# Reading an antibody interface on a bacterial sulfotransferase

The target is a sulfotransferase family protein from Gammaproteobacteria, possibly a single domain of it.

Target sequence: MKAPRKIFITGLPRTGTTSICQAMLDLGFKVAHTAYSAEARSCAEVIADTPIFCDFEVLSKQYPEAKFVHLTRDSALWLPSIKQLLNRMFKNVTRTDGGFNPTLKRCYQSVFSPLTRDNINSDQFLSSIYQQHYHAVLNCFKEQPNRLLVIDVAQPESFTQLLSFLAIDSAPISGFKQVNIGGKITYWNSIKHINKVDSNLK

The binder is an antibody Fv, with each chain numbered sequentially rather than by an antibody scheme.

Starting heavy and light chains: VH: QVQLVQSGAEVKKPGSSVKVSCKASGGDFLIDIYSWVRQAPGQGLEWMGGILPILRKTNYAQKFQGRVTITADESTSTAYMELSSLRSEDTAVYYCARAAIYDVIDGLDVWGQGTTVTVSS VL: QSVLTQPPSVSEAPRQRVTISCSGSSSIMGSYGINWYQQLPGKAPKLLIYYDDERASGVSDRFSGSKSGTSASLAISGLQSEDEADYYCAAWNFLKIRAVFGGGTQLTVL

Predicted complex (target, then binder):
Amino acid sequence: MKAPRKIFITGLPRTGTTSICQAMLDLGFKVAHTAYSAEARSCAEVIADTPIFCDFEVLSKQYPEAKFVHLTRDSALWLPSIKQLLNRMFKNVTRTDGGFNPTLKRCYQSVFSPLTRDNINSDQFLSSIYQQHYHAVLNCFKEQPNRLLVIDVAQPESFTQLLSFLAIDSAPISGFKQVNIGGKITYWNSIKHINKVDSNLK
Amino acid sequence: QVQLVQSGAEVKKPGSSVKVSCKASGGDFLIDIYSWVRQAPGQGLEWMGGILPILRKTNYAQKFQGRVTITADESTSTAYMELSSLRSEDTAVYYCARAAIYDVIDGLDVWGQGTTVTVSS
Amino acid sequence: QSVLTQPPSVSEAPRQRVTISCSGSSSIMGSYGINWYQQLPGKAPKLLIYYDDERASGVSDRFSGSKSGTSASLAISGLQSEDEADYYCAAWNFLKIRAVFGGGTQLTVL
């Protein structure tokens, strides 16, 4: 590539960010699944999850040529998955004396607001957050719709849509890898690839 | 306020096509979802399909798959429904209706006045 | 054929209370809320209730909705002659752009 291009993945946590990040590695991009440092944001061509799902409006203005891919997921699959995640994270996201990275805490507290024990176990609350977030992404790009792709990685046409959106004519893979085979969750940290960008790169 | 104004009544022969328009005003056309619902005489409501204009994303009820095409013209804020290979049982009132994603409305909250399509030889 | 089942008709006396039921599979009832529409004779449908129990703007508090499991209900209290209409339950999915309507219930106020 002549100059670094940016592709941001705006999908909420648990919408398949690992699957698309794996595919982007296989397509030859430098990928940060999350980015907490300026060096990670500068080095990575593809950034997903934190802070993208929170900061996409600011990033859209900072990177006016960047393309955005928004991940969706069927609510019947997303609701139990996001509840499990938020319950696991709750103590370390809400504490003020340590825990998770401050950027991660800010993003979760901002998007899943109010971040309370009752709310993270409420289907109605979580569905409302999903709707509001989806609307905010659509609204952000209504004047520049060609900068936005919306896909569900579980759908058969989604990989072809991604290649077309990125203007990729020839790819070494034919689809998204199944990262949750047989009830096992494939974590980003277990994927080995030379083009992975560390989230805290210095 | 959002308002939906539909095109006028149509009389069609079997085997032909009909295209009904639905002009929206007062809303956020690109990011609202527009659906088409029909009602045959003395029958219930039947959802046909819908479109989200910003994504050009459509979904159609299986019954109409292959015969219905729903489109949107952003410059005129108008949604269209075209039904092909018309039969007498397609005689119905055709409604357009809108759902806003953000208002946490899990339904079609604004409806057009309806367009009567009569299919007869 | 509708996958949301409603009684074809119900009737009740003025000033009384009536309920209209709606049932369906767990996949339809469990993902997003159930809506209720009123259709007066010769008119377009009007949204009454969304997300199981939320009243649409301008809808009288005589109308209320509820859902439990695979069953939803519309209740109308203080029945008036102008409540005579057809009533439809529906499931809506904004992400998939999909609606499913029940077969409708004709309400008669006797």

The site is largely helical, running from target Asp123 to Pro145, with Thr72 to Ala76 and Val150 alongside. It offers aromatic, aliphatic, polar and charged side chains.

All structures and binding effects here are computed estimates that would need testing at the bench. Each variant is compared with the parent, the best design so far. Binder residues are marked heavy or light.

## 1. Light Leu95Val

Light Leu95, in CDR-L3, rests against target Thr72, Tyr130 and Tyr134. What is the binding verdict on Leu95Val?

Unfavorable: predicted binding is much weaker. Valine keeps the same neighbors, and heavy Asp106 gains contact with target Gln131, so the contacts alone don't explain the drop. The shorter side chain may fit less snugly against the tyrosines.

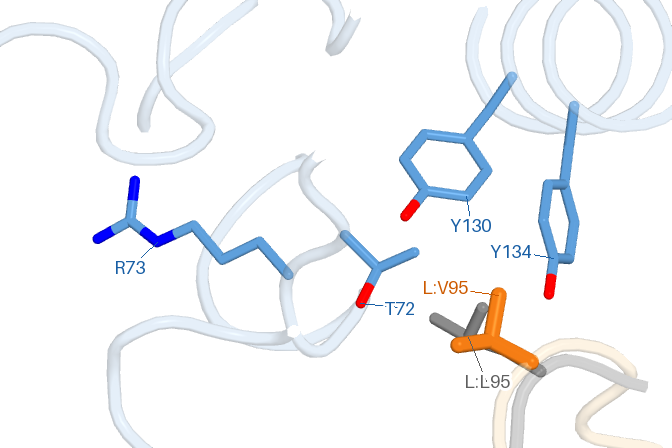
Light Leu95Val near target Thr72, Tyr130 and Tyr134, with the old side chain gray, the new one orange and target residues blue. In every panel, a dashed line is a polar contact in that particular model; the text counts only contacts that most of the models share.

## 2. Heavy Ile54Tyr

Heavy Ile54, in CDR-H2, leans on target Lys142. Does Ile54Tyr make the binder less effective?

Yes, it is predicted to be far less effective. The antibody can no longer be placed reliably on the target. An aromatic ring may be too bulky where isoleucine fits.

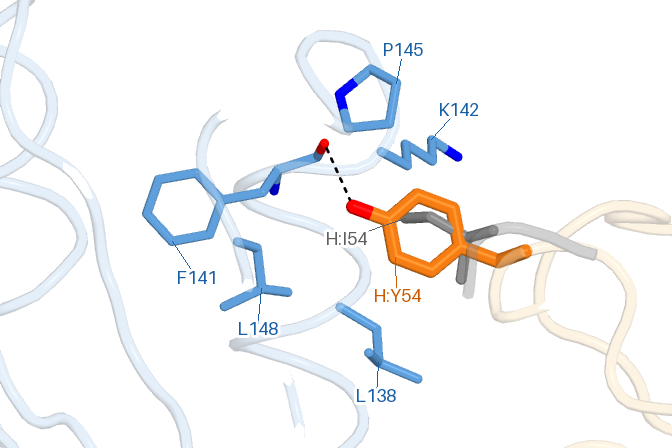
Heavy Ile54Tyr near target Leu138, Phe141 and Lys142.

## 3. Heavy Ile54Ser and light Ser31Thr

Heavy Ile54 contacts target Lys142, while light Ser31, in CDR-L1, only grazes target Ser75 and Ala76. How do Ile54Ser and Ser31Thr together change binding?

They sharply erode predicted binding, and no dependable complex emerges. Serine gives up isoleucine's hydrophobic surface, a plausible cause, but the two replacements cannot be separated.

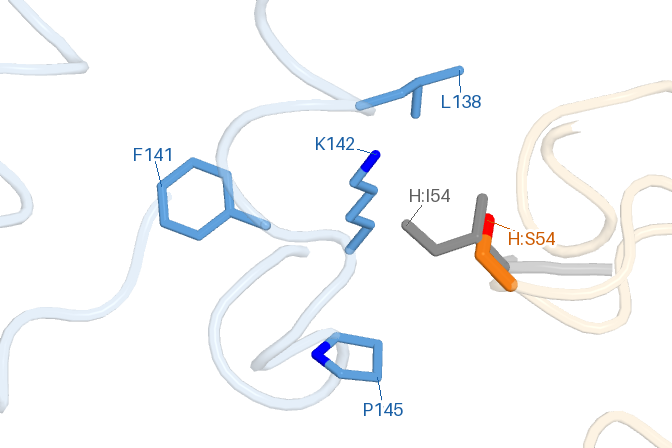
Heavy Ile54Ser, laid onto the parent complex, near target Leu138, Phe141 and Lys142.

## 4. Heavy Leu52Pro

Heavy Leu52, in CDR-H2, just brushes target Tyr134 and Leu138. Does Leu52Pro bind more tightly or more loosely than the parent?

Much more loosely, by prediction, with the binding arrangement left uncertain. Proline restricts the backbone and removes an amide hydrogen, so it may distort the loop carrying heavy Ile54 and Leu55.

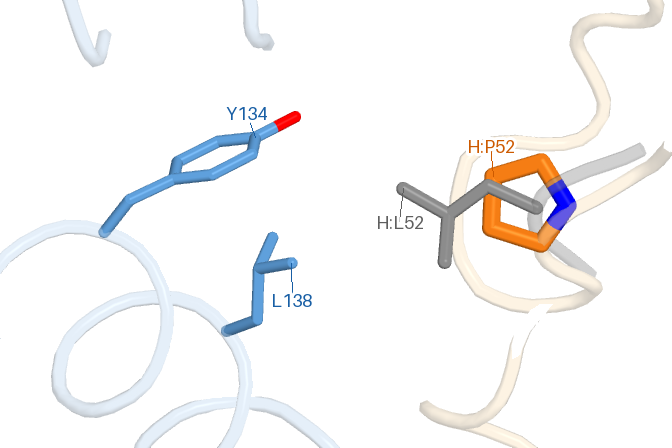
Heavy Leu52Pro near target Tyr134 and Leu138.

## 5. Light Leu95Gly

Light Leu95 sits against target Thr72, Tyr130 and Tyr134. Would Leu95Gly bind more weakly or more strongly?

Far more weakly, the prediction says. Glycine makes no consistent target contact, and the antibody docks differently. Together with the valine result, this suggests the patch needs leucine's reach.

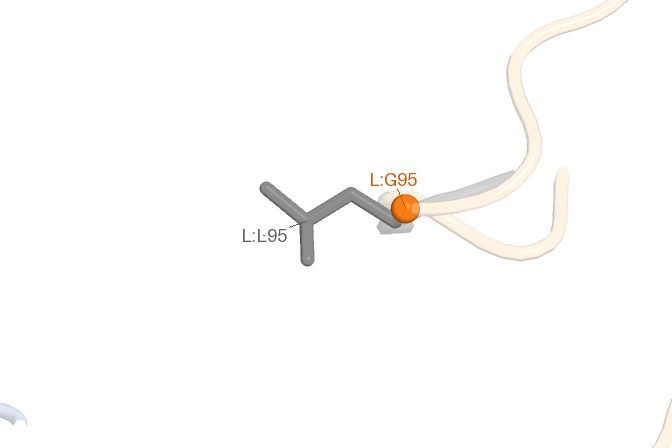
Light Leu95Gly, with the parent laid onto the variant complex and no target residue close enough to draw.

## 6. Heavy Tyr102Asp and light Ser31Asn

Heavy Tyr102, in CDR-H3, lies against target Gln132 and His135, and light Ser31 skims target Ser75 and Ala76. What is the verdict on Tyr102Asp with Ser31Asn?

Favorable: predicted binding is stronger, and this variant becomes the parent. Heavy Asp102 keeps the His135 contact, gives up Gln132 and makes a backbone hydrogen bond to target Gln131. Light Asn31 settles against target Ala76. Either replacement, or both, could account for the gain.

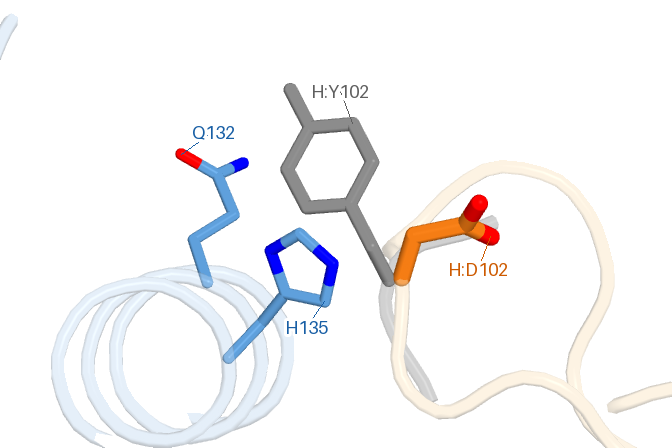
Heavy Tyr102Asp near target Gln132 and His135.

## 7. Heavy Ile101Val

Heavy Ile101, in CDR-H3, touches target Tyr134 and His135, and its backbone hydrogen-bonds to Gln131. Does Ile101Val make the binder less effective?

Yes, modelled binding weakens. Valine keeps His135 but loses Tyr134 and the hydrogen bond, although light Tyr51 gains contact with target Ser127. One carbon shorter, valine probably cannot span both rings.

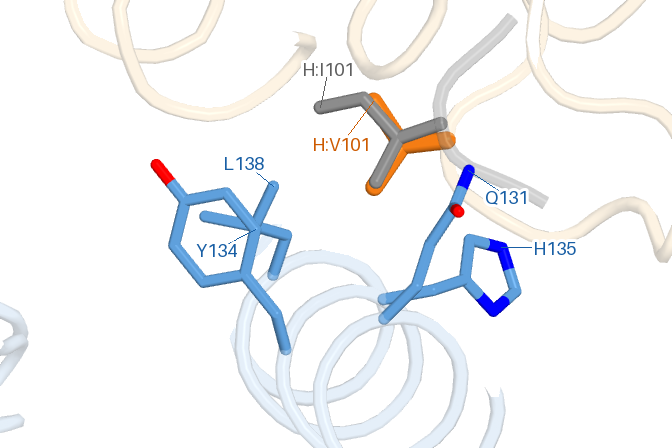
Heavy Ile101Val near target Gln131, Tyr134 and His135.

## 8. Heavy Ile101Leu

The parent's heavy Ile101 meets target Gln131, Tyr134 and His135. How does Ile101Leu change binding?

It boosts predicted binding and is carried forward. Leucine keeps all of isoleucine's contacts, while heavy Ala100 gains a backbone hydrogen bond to target Gln131 and light Tyr51 reaches target Ser127. Leucine is the same size but branches farther from the backbone, which may let the loop seat better.

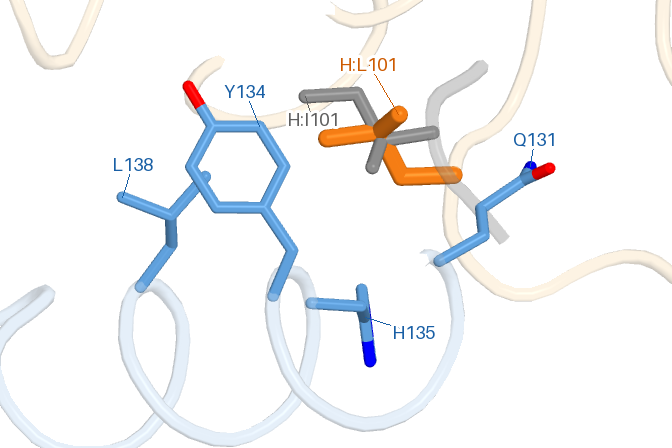
Heavy Ile101Leu near target Gln131, Tyr134 and His135.

## 9. Heavy Ile31Ser and Asp102Tyr

Heavy Ile31, in CDR-H1, nestles against target His135, Leu138 and Asn139, while heavy Asp102 now touches only His135. With Ile31Ser and Asp102Tyr, is binding tighter or looser?

It is computed to be much looser, with no trustworthy placement. The starting design docks with tyrosine at heavy 102, so losing Ile31's hydrophobic contact is the likelier cause, though this variant does not isolate it.

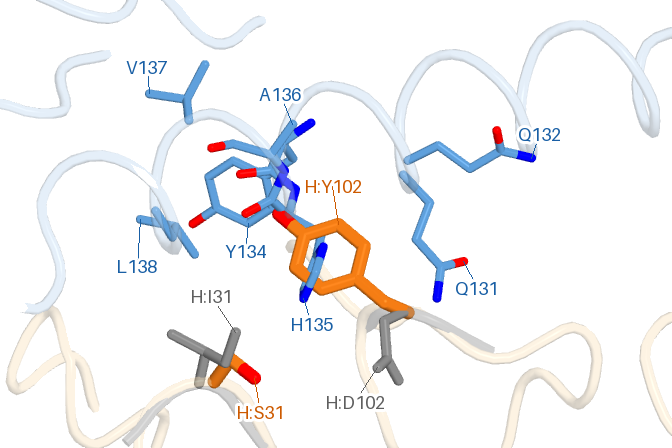
Heavy Ile31Ser and Asp102Tyr, laid onto the parent complex, near target Gln132, His135 and Leu138.

## 10. Heavy Ala100Val

Heavy Ala100, in CDR-H3, hydrogen-bonds to target Gln131 through its backbone. Would Ala100Val bind more weakly or more strongly?

Probably neither: predicted binding is roughly equal, and the parent stays. The bond survives, as suits an interaction that needs no side chain. Heavy Asp103 and Ile105 add backbone bonds to Gln131, while heavy Leu30 loses target Lys142. More hydrogen bonds need not mean a better design.

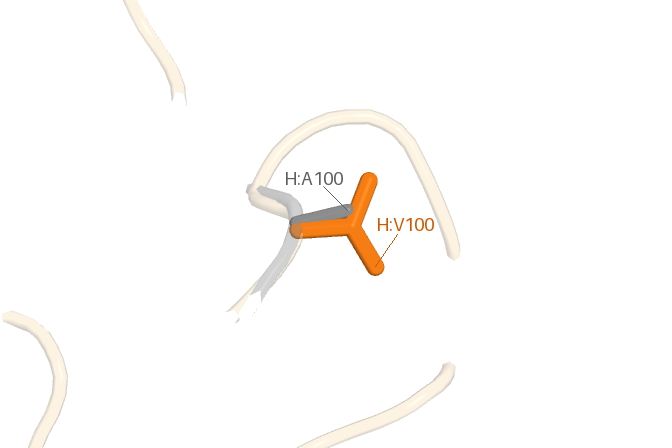
Heavy Ala100Val, with no target residue close enough to draw.

## 11. Heavy Asp28Tyr

Heavy Asp28, in CDR-H1, forms a salt bridge with target Lys142. What is the verdict on Asp28Tyr?

Unfavorable: computed binding falls steeply. Tyrosine makes only glancing contact with Lys142, and heavy Leu101 loses its backbone bond to target Gln131. A neutral ring cannot replace the charge pair, whose loss may unsettle the wider interface.

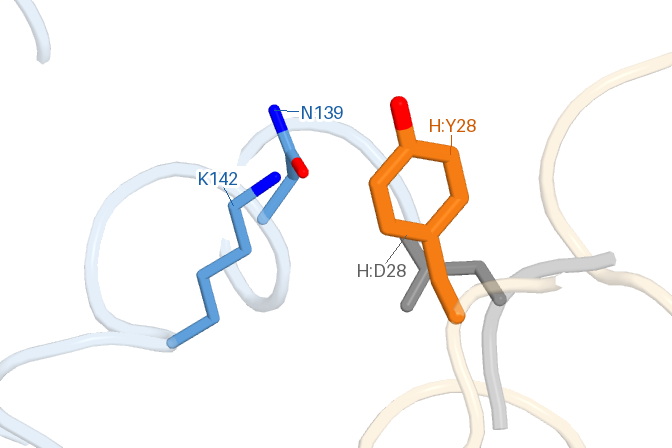
Heavy Asp28Tyr near target Asn139 and Lys142.

## 12. Heavy Leu52Phe and Leu101Asp

Heavy Leu52 now rests on target Tyr134. Heavy Leu101 contacts Tyr134 and His135 and hydrogen-bonds to Gln131. Do Leu52Phe and Leu101Asp make the binder less effective?

Yes, far less in the prediction, which finds no convincing complex. Aspartate would put a charge where a hydrophobic side chain sits, and phenylalanine may crowd Tyr134. Their separate effects are unknown.

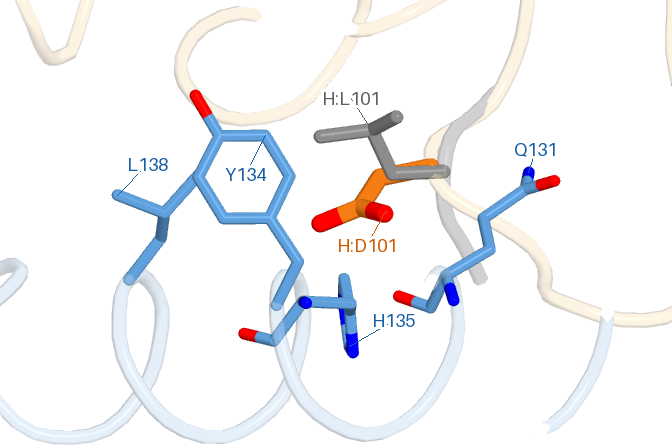
Heavy Leu101Asp, laid onto the parent complex, near target Gln131, Tyr134 and His135.

## 13. Heavy Asp102Lys

Heavy Asp102 lies beside target His135. How does the charge reversal Asp102Lys change binding?

It boosts modelled binding, giving a new parent. Lysine touches the same histidine and forms no salt bridge, so the contacts leave the gain unexplained. Its long, flexible chain may simply lie more comfortably along the ring.

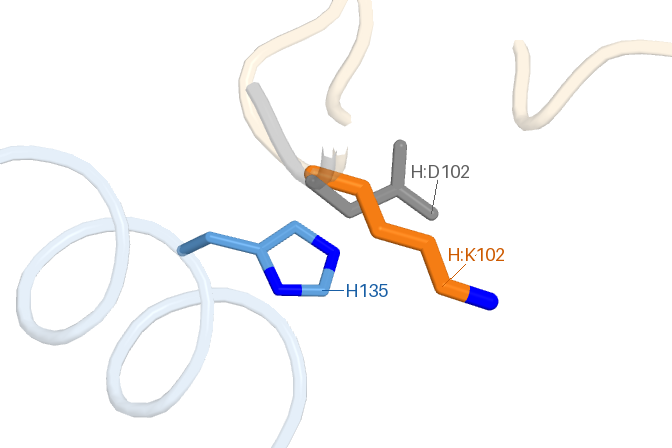
Heavy Asp102Lys near target His135.

## 14. Heavy Leu101Ile and light Leu95Val

Heavy Leu101 meets target Gln131, Tyr134 and His135, and light Leu95 meets target Thr72, Tyr130 and Tyr134. Do Leu101Ile and Leu95Val tighten or loosen binding?

They loosen predicted binding greatly. Both positions keep their partners, but heavy Ile31 loses target Asn139 and heavy Ala100 loses its bond to Gln131. Earlier single replacements favor leucine at each position, so both probably contribute.

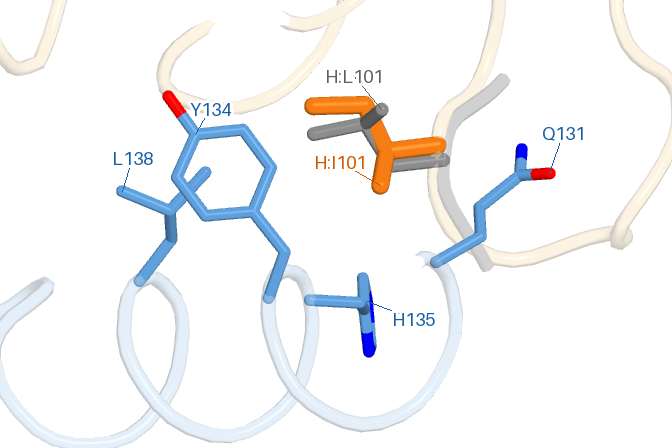
Heavy Leu101Ile near target Gln131, Tyr134 and His135.

## 15. Heavy Asp28Trp and Ile31Pro

Heavy Asp28 pairs with target Lys142, and heavy Ile31 contacts target His135, Leu138 and Asn139. Would Asp28Trp with Ile31Pro bind more weakly or more strongly?

Much more weakly, by prediction, and the docking is unresolved. Tryptophan cannot form the salt bridge, and proline may reshape CDR-H1. Either could be enough.

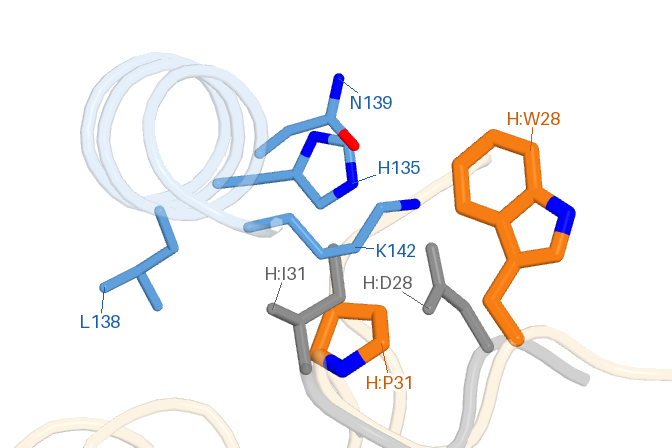
Heavy Asp28Trp and Ile31Pro, laid onto the parent complex, near target His135, Leu138, Asn139 and Lys142.

## What this target wants

The best design is variant 13, which carries heavy Ile101Leu, heavy Tyr102Lys and light Ser31Asn. Its interface is confidently modelled, and it is predicted to bind far better than the start.

Final heavy and light chains: VH: QVQLVQSGAEVKKPGSSVKVSCKASGGDFLIDIYSWVRQAPGQGLEWMGGILPILRKTNYAQKFQGRVTITADESTSTAYMELSSLRSEDTAVYYCARAALKDVIDGLDVWGQGTTVTVSS VL: QSVLTQPPSVSEAPRQRVTISCSGSSSIMGNYGINWYQQLPGKAPKLLIYYDDERASGVSDRFSGSKSGTSASLAISGLQSEDEADYYCAAWNFLKIRAVFGGGTQLTVL

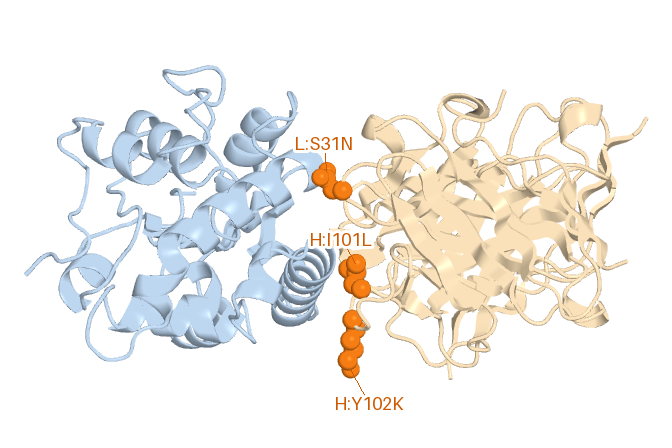
The final complex, with the target pale blue, the binder pale orange and side chains that differ from the start as orange spheres.

The predictions favor well-fitted aliphatic side chains against target Tyr130, Tyr134, His135 and Leu138. Leucine does best of those tried at light 95 and heavy 101, and heavy Ile31, Leu52 and Ile54 appear worth keeping. Light Phe94 and heavy Leu55 extend this hydrophobic surface but are untested.

Around that core, the predictions favor an acid at heavy 28 facing target Lys142, and a CDR-H3 backbone positioned to hydrogen-bond with target Gln131. Light Lys96 pairs with target Asp74, and light Tyr51 and Glu54 bond to the stretch from target Asp123 to Ser127, though none of these is varied. Heavy 100 accepts alanine or valine, and heavy 102 does better with lysine than aspartate. Light Asn31 belongs to the best design, but its own contribution is unknown.

The predictions argue against shortening the core side chains, putting aromatics at heavy 28 or 54, and introducing proline at heavy 52. Serine or proline at heavy 31 and aspartate at heavy 101 also look risky, though each appears only alongside another replacement.